# Designing a minibinder against a DUF6809 family protein

The target was a DUF6809 family protein from Eubacteriales.

Target sequence: MKSVLQEFYYGNLCPNEKPFHAPPAYDRAVKTLCECEDYLLAHLDETPKEYMRRYQQADSQMQSITTEETYLDGFRTGARIMLEILTDKTCGFSDDAES

Starting binder sequence: MSREERRERMRKLNSMLKMATDIIDLLRSEESETTKIRIKYLIRRLKVLIDDDDEELNEILSIIEEILENGGSKDEVIAFLIMLKRVLRRRRRQ

Predicted structure:
Amino acid sequence: MKSVLQEFYYGNLCPNEKPFHAPPAYDRAVKTLCECEDYLLAHLDETPKEYMRRYQQADSQMQSITTEETYLDGFRTGARIMLEILTDKTCGFSDDAES
Amino acid sequence: MSREERRERMRKLNSMLKMATDIIDLLRSEESETTKIRIKYLIRRLKVLIDDDDEELNEILSIIEEILENGGSKDEVIAFLIMLKRVLRRRRRQ
């Protein structure tokens, strides 16, 4: 059995290439997006189409940044939680100890 | 190129790589209406990300679209997606 550290060392731990598992609501949203885009592409003149493309590009950039920042924040938070668990609390008493 | 511009370039390359990988995984999975619509969505998103003047990437994507539209071989589409990923990885190394 390989440890997660070995997977990391050998380059098998690739967060941006992991399989994406989505609930049915995601697929419904994808379907709606495609239907809306089909309609708009079939009916818009060139100038509104250019603005549609700019909207799509900006939205994609926002999604990319949000994904990266959310991942990093979650990773940092998880690491801090593990550090506290491994260095301290064994019984779950109330916080009677003062800093 | 500024540090911010380099980071933005890397995000774009990584986004396209992820989309290409997802399409390959979907093509290798059991065919369903769900997989078909997700492939359509991802192809459309790749087109949005690829610059209009990027002849190399647009040519590869155009071939992929033609094969999918004409009901062509999944293996052929996967081969061109692998080619697309190879180009993107080369650009990432620069």
């Amino acid at each position: 059995m390989k440890s997660v550290l070995q997977e990391f060392y050998y380059g098998n731990l690739c967060p941006n290439e992991k399989p994406f598992h989505a609930p049915p609501a995601y697929d419904r949203a994808v379907k709606t997006l495609c239907e809306c885009e089909d309609y708009l592409l079939a009916h818009l003149d060139e100038t509104p189409k250019e603005y549609m493309r700019r909207y799509q590009q900006a939205d994609s950039q926002m999604q990319s940044i949000t994904t990266e920042e959310t991942y990093l924040d979650g990773f940092r938070t998880g690491a801090r939680i593990m550090l506290e668990i491994l260095t301290d609390k064994t019984c779950g008493f109330s916080d009677d100890a003062e800093s | 190129m500024s540090r911010e511009e380099r980071r933005e370039r890397m995000r774009k390359l990584n986004s396209m790589l992820k989309m290409a990988t997802d399409i390959i995984d979907l093509l290798r999975s059991e065919e369903s209406e769900t997989t078909k619509i997700r492939i359509k969505y991802l192809i459309r998103r790749l087109k949005v990300l690829i610059d209009d003047d990027d002849e190399e990437l647009n040519e590869i994507l155009s071939i992929i679209e033609e094969i999918l539209e004409n009901g062509g071989s999944k293996d052929e589409v996967i081969a061109f997606l692998i080619m697309l990923k190879r180009v993107l990885r080369r650009r990432r190394r620069q």

All structures and binding outcomes here were computed, and none was measured.

## Helix 2 and the target's Glu37

The first step mutated binder Arg45 to Phe, on helix 2. The arginine had formed a salt bridge with target Glu37. The mutation was expected to weaken binding, so the starting design remained the reference, the best design so far and the basis for the next step. Phe45 rested against target Ser60, which probably did not repay the lost charge pair.

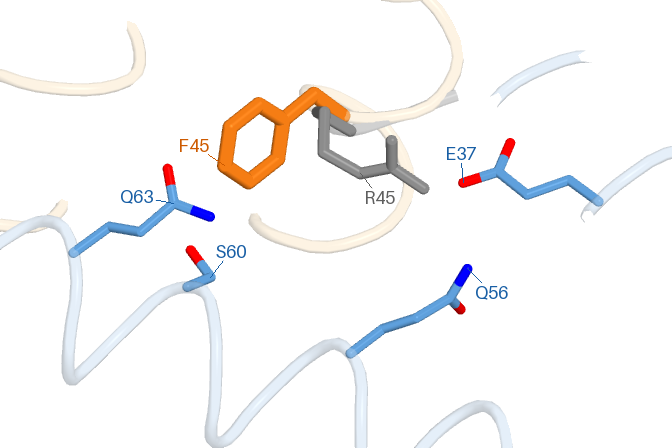
Binder Arg45 to Phe, with the old side chain gray, the new one orange, and target residues, including Glu37 and Ser60, blue. These views use one predicted model apiece and draw its polar contacts as dashes; the text follows the consensus of the predictions, so the two can differ.

The next step combined Lys40 to Ser, Tyr41 to Trp and Arg45 to Ala. On the target, the lysine had touched Cys34 and paired with Asp38, the tyrosine had touched Val30, and the arginine had paired with Glu37. The predictions suggested a less potent binder than the reference. Trp41 covered target Val30, Leu33 and Cys34, but Ser40 and Ala45 made no lasting contact. The lost salt bridges may have outweighed the broader packing.

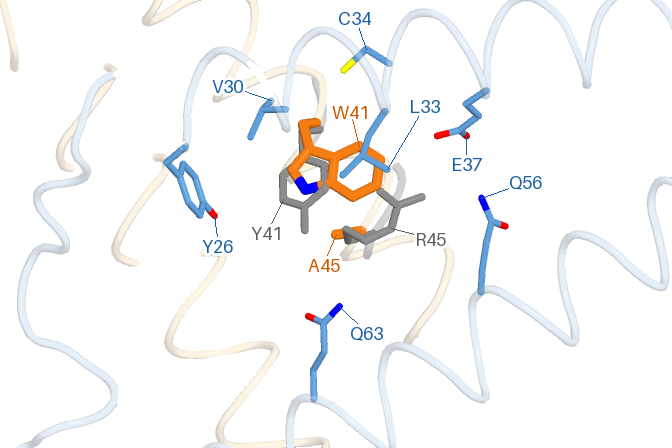
Binder Tyr41 to Trp and Arg45 to Ala, with target Val30, Leu33, Cys34 and Glu37.

Binder Arg44 to Phe was then tried alone. The arginine had formed salt bridges with target Glu37 and Asp38 and a hydrogen bond to the Cys34 backbone. Predicted binding was judged far worse than the reference's. The variant could not be placed reliably on the target, plausibly because a nonpolar ring offered this acidic patch neither charge nor hydrogen bonds.

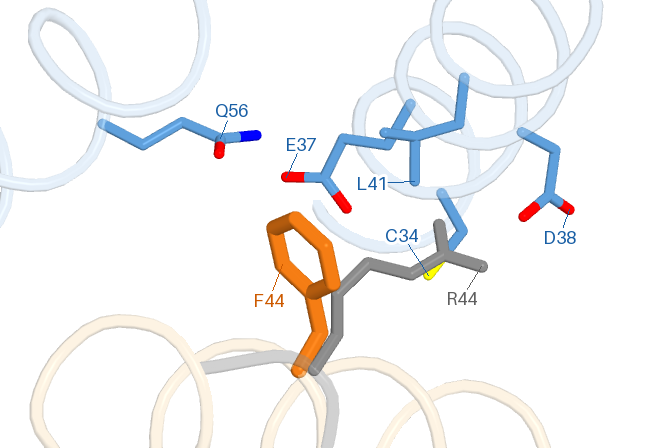
Binder Arg44 to Phe, with target Cys34, Glu37 and Asp38.

## The acidic patches facing helices 1 and 2

Arg7 to Lys and Arg11 to Phe, on binder helix 1, came with Asp52 to Glu in a loop. Arg7 had paired with target Glu68 and Glu69, Arg11 had paired with Glu68 and touched target Ile65, and Asp52 had paired with target Arg53. Against the reference, this variant likely lost on predicted binding. Glu52 kept its salt bridge and Phe11 kept the packing, but Lys7 found no steady partner. Losing the bridges to both target glutamates was the probable cost.

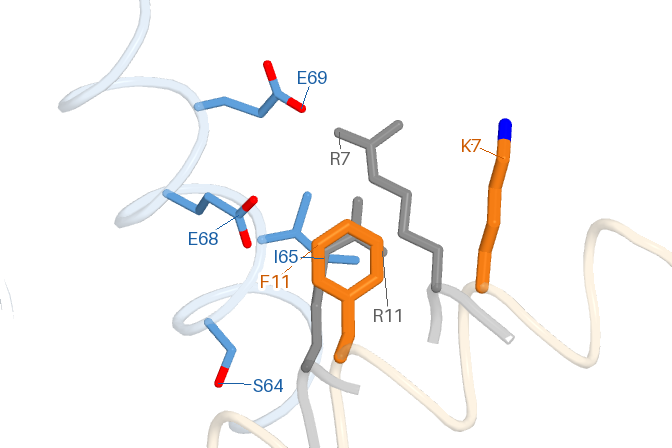
Binder Arg11 to Phe and Arg7 to Lys, with target Ile65, Glu68 and Glu69.

Another step joined Arg11 to Ser, Lys40 to Arg and, on helix 4, Arg89 to His. Arg11 had contacted target Ile65 and Glu68, Lys40 had contacted target Cys34 and Asp38, and Arg89 had grazed target Glu17. Following these mutations, modelled binding was reduced. Arg40 still paired with Asp38, and His89 remained marginal. Ser11 hydrogen-bonded to target Ser64, but seemed too short to replace the arginine's contacts.

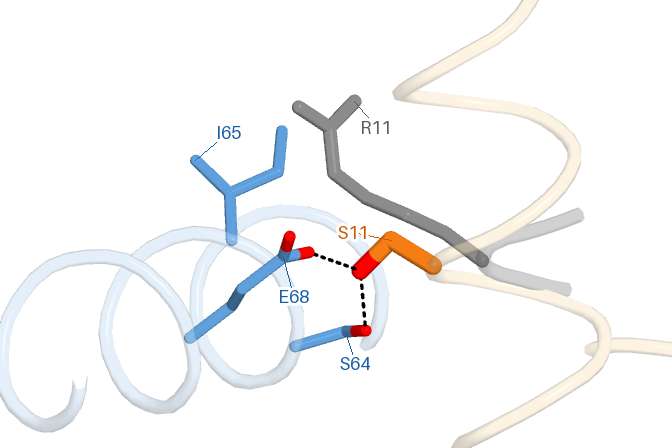
Binder Arg11 to Ser, with target Ser64, Ile65 and Glu68.

Arg11 to His, Tyr41 to Val and Arg44 to His followed. On the target, the first of these had engaged Ile65 and Glu68, the second Val30, and the third Cys34, Glu37 and Asp38. With these mutations, the computed complex stayed about as strong as before, and the reference was kept. His11 hydrogen-bonded to target Ser64 and Glu68, Val41 touched target Val30 and Cys34, and His44 met target Leu41 and hydrogen-bonded to Gln56. These contacts, with others gained elsewhere, may have offset the lost salt bridges.

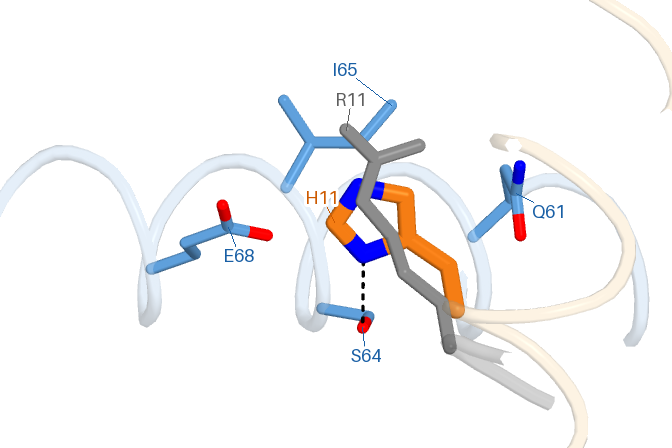
Binder Arg11 to His, with target Ser64, Ile65 and Glu68.

Next came Glu8 to Pro, Tyr41 to Phe and Arg44 to Lys. Glu8 had hydrogen-bonded to target Gln61, Tyr41 had touched target Val30, and Arg44 had held target Cys34, Glu37 and Asp38. The set was expected to weaken binding. Phe41 packed more broadly, and Lys44 kept both salt bridges but not the backbone hydrogen bond. Pro8 made no lasting contact and may have strained helix 1, though the causes could not be separated.

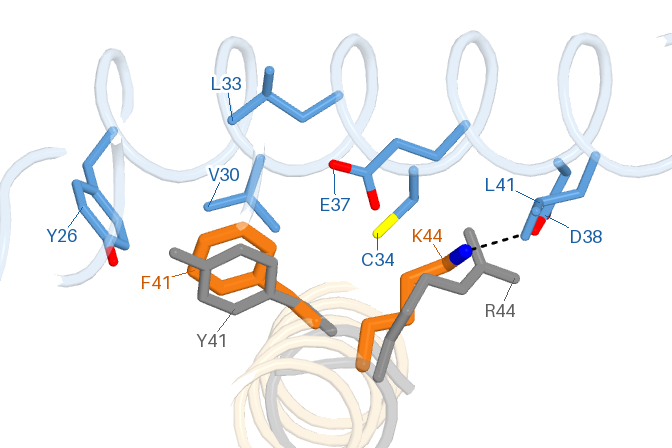
Binder Arg44 to Lys and Tyr41 to Phe, with target Val30, Cys34, Glu37 and Asp38.

## Around the target's Lys31, Ser60 and Ser64

Binder Ile37 to Asn changed a helix 2 residue that had rested on target Cys34. The predictions suggested a more potent binder, and this variant became the reference. Asn37 lay against target Lys31, binder Glu33 gained a salt bridge to that lysine, and binder Tyr41 reached target Leu33. A side chain with a polar group may have suited the surroundings of Lys31 better than isoleucine.

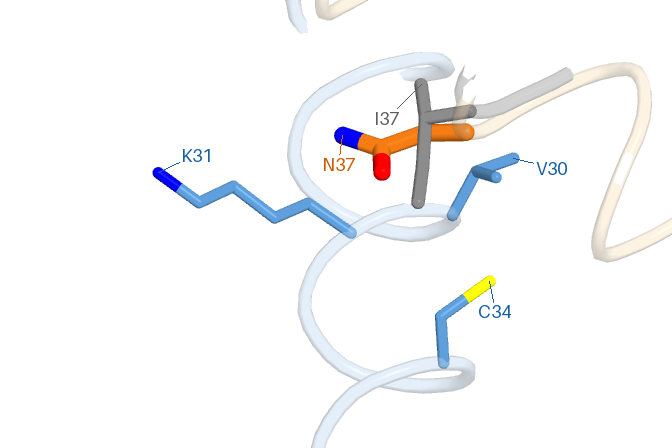
Binder Ile37 to Asn, with target Val30, Lys31 and Cys34.

Ser15 to Met and Asp22 to Glu, on helix 1, were combined with Leu49 to Tyr on helix 2. The old residues had only brushed the target: the serine at Ser64, the aspartate at Lys18 and Phe20, and the leucine at Ser60. Predicted binding was judged better, and all three mutations entered the reference. Met15 lay across target Gln63, Ser64 and Thr67, Glu22 reached target Phe20, and Tyr49 hydrogen-bonded to the backbone of target Ser60. Longer side chains apparently closed gaps, although none could be credited alone.

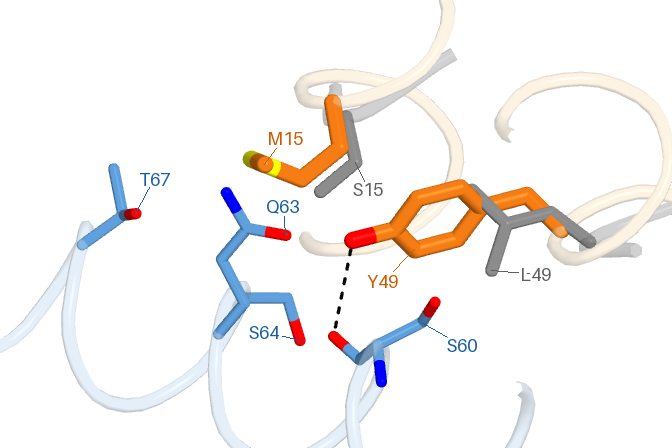
Binder Ser15 to Met and Leu49 to Tyr, with target Ser60, Gln63, Ser64 and Thr67.

## Helix 1, from the target's Asn16 loop to Glu69

The following step made Glu8 to Gln, Lys18 to Gly and Ser32 to Thr in the binder. Glu8 had hydrogen-bonded to target Gln61, Lys18 had met target Asn16 through packing and a backbone hydrogen bond, and loop residue Ser32 had lacked a partner. The variant likely tied with the reference on predicted binding and was not kept. Gln8 bonded to target Ser64 instead, Gly18 retained the backbone bond, which needs no side chain, and Thr32 stayed free. The exchanges appeared roughly to balance.

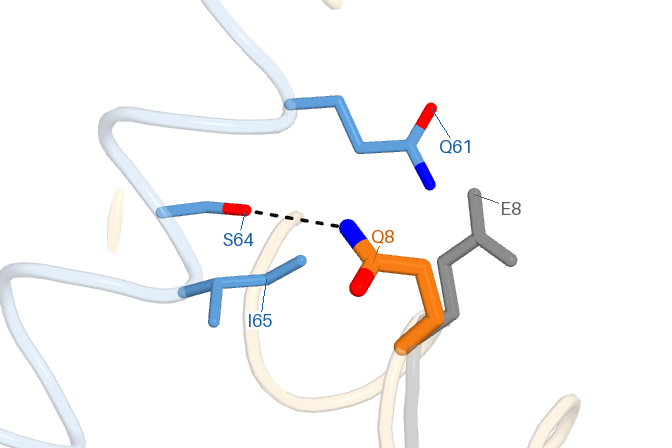
Binder Glu8 to Gln, with target Gln61 and Ser64.

Arg11 to His was then combined with Glu22 to Arg and Arg45 to Asn. In the reference, Arg11 had contacted target Ser64, Ile65 and Glu68, Glu22 had touched target Phe20, and Arg45 had paired with target Glu37. Following these mutations, modelled binding was greatly reduced. No reliable arrangement of the complex emerged, so contacts could not explain the result. His11 had been tolerated earlier in different company, which cautioned against blaming it alone.

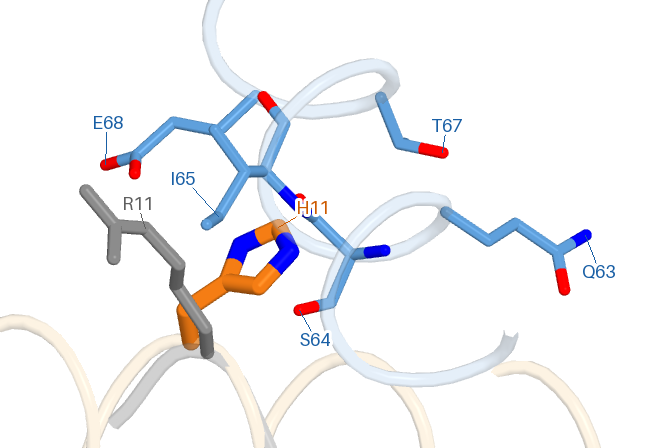
Binder Arg11 to His, with the variant overlaid on the reference's pose, beside target Ser64, Ile65 and Glu68.

Binder Thr21 to Ser removed a methyl group from a residue that had leaned on target Glu17. Owing to this mutation, the computed complex weakened. Ser21 scarcely reached Glu17, and the backbone bond between binder Lys18 and target Asn16 disappeared. The methyl group probably helped seat helix 1 against this target loop.

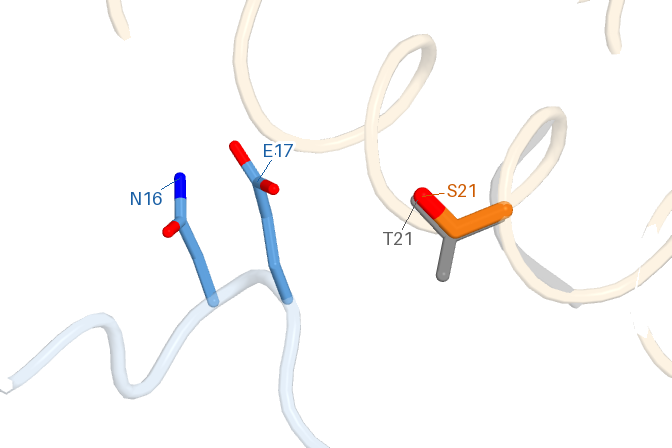
Binder Thr21 to Ser, with target Asn16 and Glu17.

Arg11 to Tyr, Thr21 to Pro and Tyr49 to Val came together. On the target, the arginine had engaged Ser64, Ile65 and Glu68, the threonine Glu17, and the tyrosine Ser60. The combination was expected to weaken binding. Tyr11 touched only target Ile65, Pro21 and Val49 made little or no contact, and binder Arg7 lost both salt bridges. The cost was probably spread over several sites, with proline perhaps also distorting the helix.

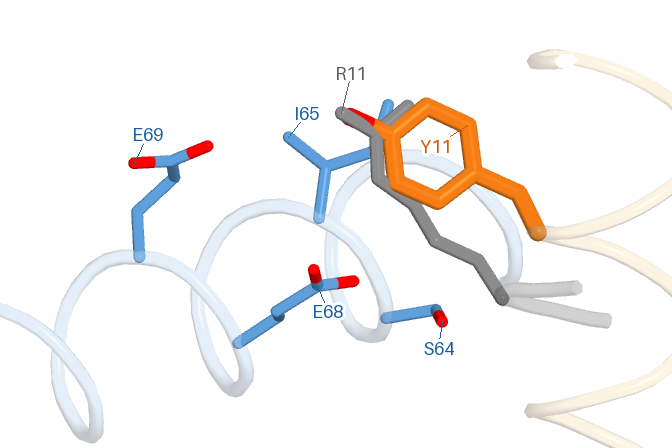
Binder Arg11 to Tyr, with target Ile65, Glu68 and Glu69.

Arg7 to Ala, Asn14 to Lys and Glu22 to Ala all lay on binder helix 1. Arg7 had paired with target Glu68 and Glu69, Asn14 had hydrogen-bonded to target Asn16, and Glu22 had touched target Phe20. The predictions pointed to a less potent binder than the reference. None of the new residues held a contact, and binder Arg11, Met15 and Lys18 also lost interactions, suggesting a looser fit along the helix.

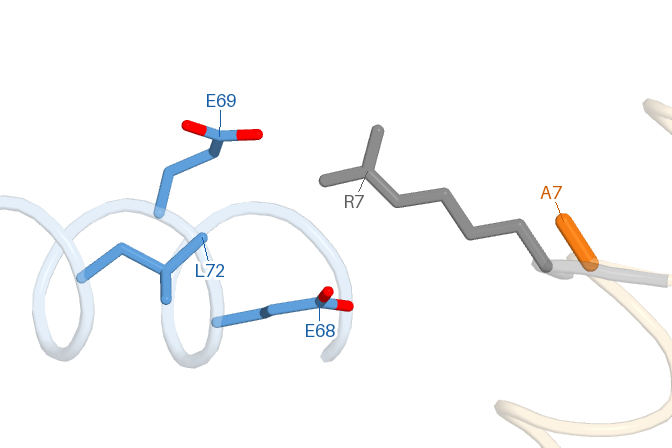
Binder Arg7 to Ala, with target Glu68, Glu69 and Leu72.

## The target's two helical surfaces

The next step made Glu8 to Gln, Asn37 to Tyr and Val48 to Thr. Glu8 had hydrogen-bonded to target Gln61. On helix 2, Asn37 by then only skimmed target Val30, Lys31 and Cys34, while Val48 lay against target Gln56 and Gln57. This variant likely won on predicted binding and became the reference.

Gln8 bonded to target Ser64, and Tyr37 packed against target Lys31 and Cys34. Thr48, similar in shape to valine, kept the old packing and added a hydrogen bond to target Ser60. Binder Arg11 also gained a salt bridge to target Glu69. Since Gln8 had appeared in a tie, Tyr37 and Thr48 seemed the likelier contributors, but neither was isolated.

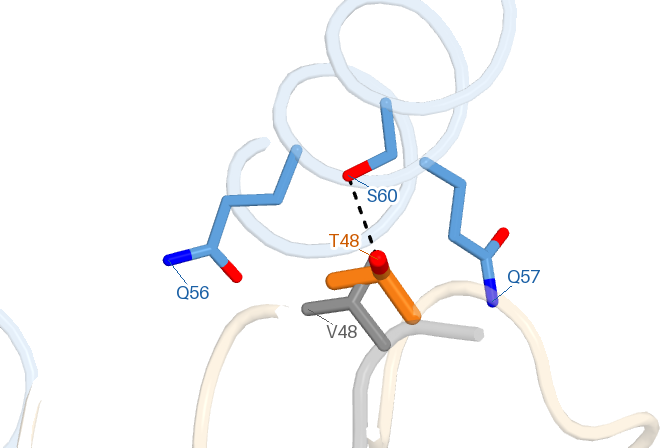
Binder Val48 to Thr, with target Gln56, Gln57 and Ser60.

Gln8 to Phe, Arg11 to Lys and Arg89 to Lys followed. Gln8 had bonded to target Ser64, Arg11 had spanned target Ser64, Ile65, Glu68 and Glu69, and Arg89 had paired with target Glu17. After these mutations, modelled binding was reduced. Lys89 kept its bridge, and Phe8 traded the hydrogen bond for packing against target Gln61 and Ile65. Lys11 paired only with Glu68, which binder Arg7 released. A thinner polar network was the likely cause.

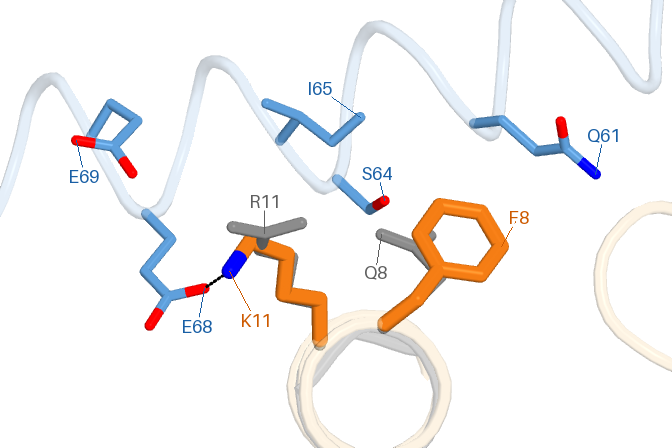
Binder Arg11 to Lys and Gln8 to Phe, with target Gln61, Ile65, Glu68 and Glu69.

Asp25 to Asn, on helix 1, was tried with Arg44 to Asn and Arg45 to Met. Asp25 had grazed target Pro19, both arginines had paired with target Glu37, and Arg44 had also held target Asp38 and Cys34. Owing to these mutations, the computed complex weakened greatly. Asn44 hydrogen-bonded to Glu37, while Asn25 and Met45 hardly met the target. Removing both positive charges from this acidic patch probably accounted for much of the loss.

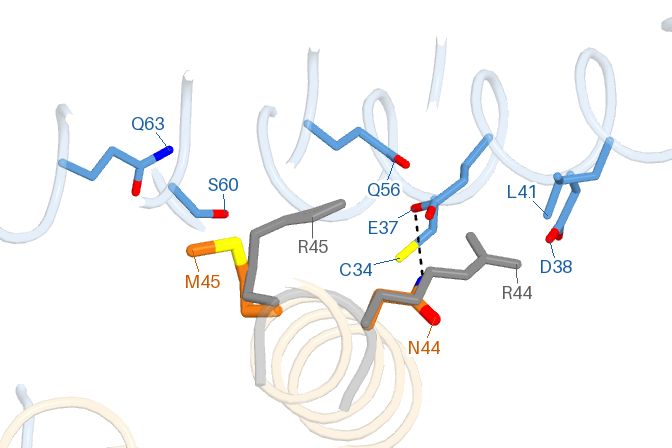
Binder Arg44 to Asn and Arg45 to Met, with target Cys34, Glu37 and Asp38.

## Helix 4 and the wider interface

Binder Asp75 to Ala changed a helix 4 residue with no lasting target contact. Predicted binding was judged about equivalent, and the reference was kept. Ala75 made no steady contact either, which presumably explained the tie.

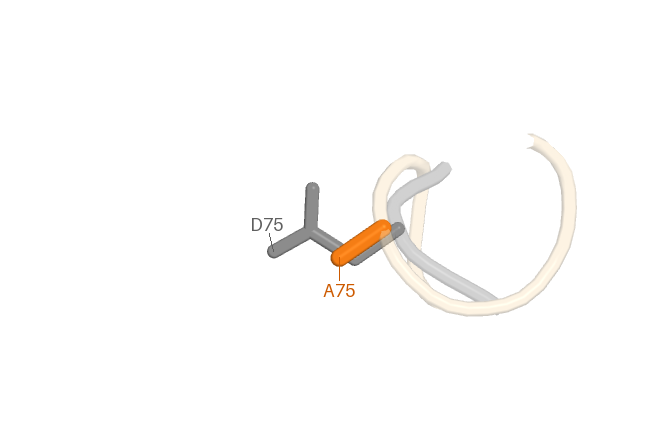
Binder Asp75 to Ala, with no target residue near enough to be drawn.

The best design overall carried Glu8 to Gln, Ser15 to Met, Asp22 to Glu, Ile37 to Tyr (by way of Asn), Val48 to Thr and Leu49 to Tyr. It was predicted to bind far better than the start, and its interface was modelled with confidence.

Final binder sequence: MSREERRQRMRKLNMMLKMATEIIDLLRSEESETTKYRIKYLIRRLKTYIDDDDEELNEILSIIEEILENGGSKDEVIAFLIMLKRVLRRRRRQ

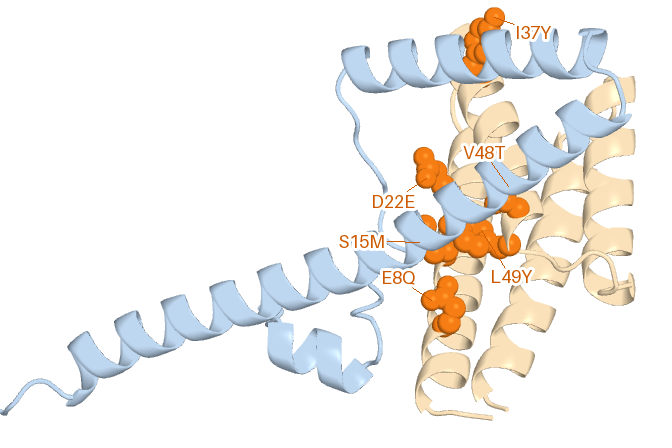
The whole final complex, with the target pale blue, the binder pale orange, and side chains that differ from the start as orange spheres.

The predictions favored positive charge against two acidic patches: binder Arg7 and Arg11 facing target Glu68 and Glu69, and binder Lys40, Arg44 and Arg45 facing target Glu37 and Asp38. Arginine, which can hold several partners at once, was never bettered at positions 7, 11, 44 or 45, although one variant with histidines at 11 and 44 tied. Binder Lys85 and Arg89 added salt bridges to target Glu17.

Around these charges, the predictions favored side chains long enough to pack, as in binder Met15, Glu22, Tyr37 and Tyr49, and hydrogen-bonding groups near target Ser60 and Ser64, as in binder Thr48 and Gln8. All of these were supported only in combination. Against the target's loop, Thr21 was preferred to serine. The predictions argued against phenylalanine at binder positions 44 or 45 and, less directly, against prolines in helix 1 and replacing the patch-facing arginines with lysine, small residues or nonpolar ones.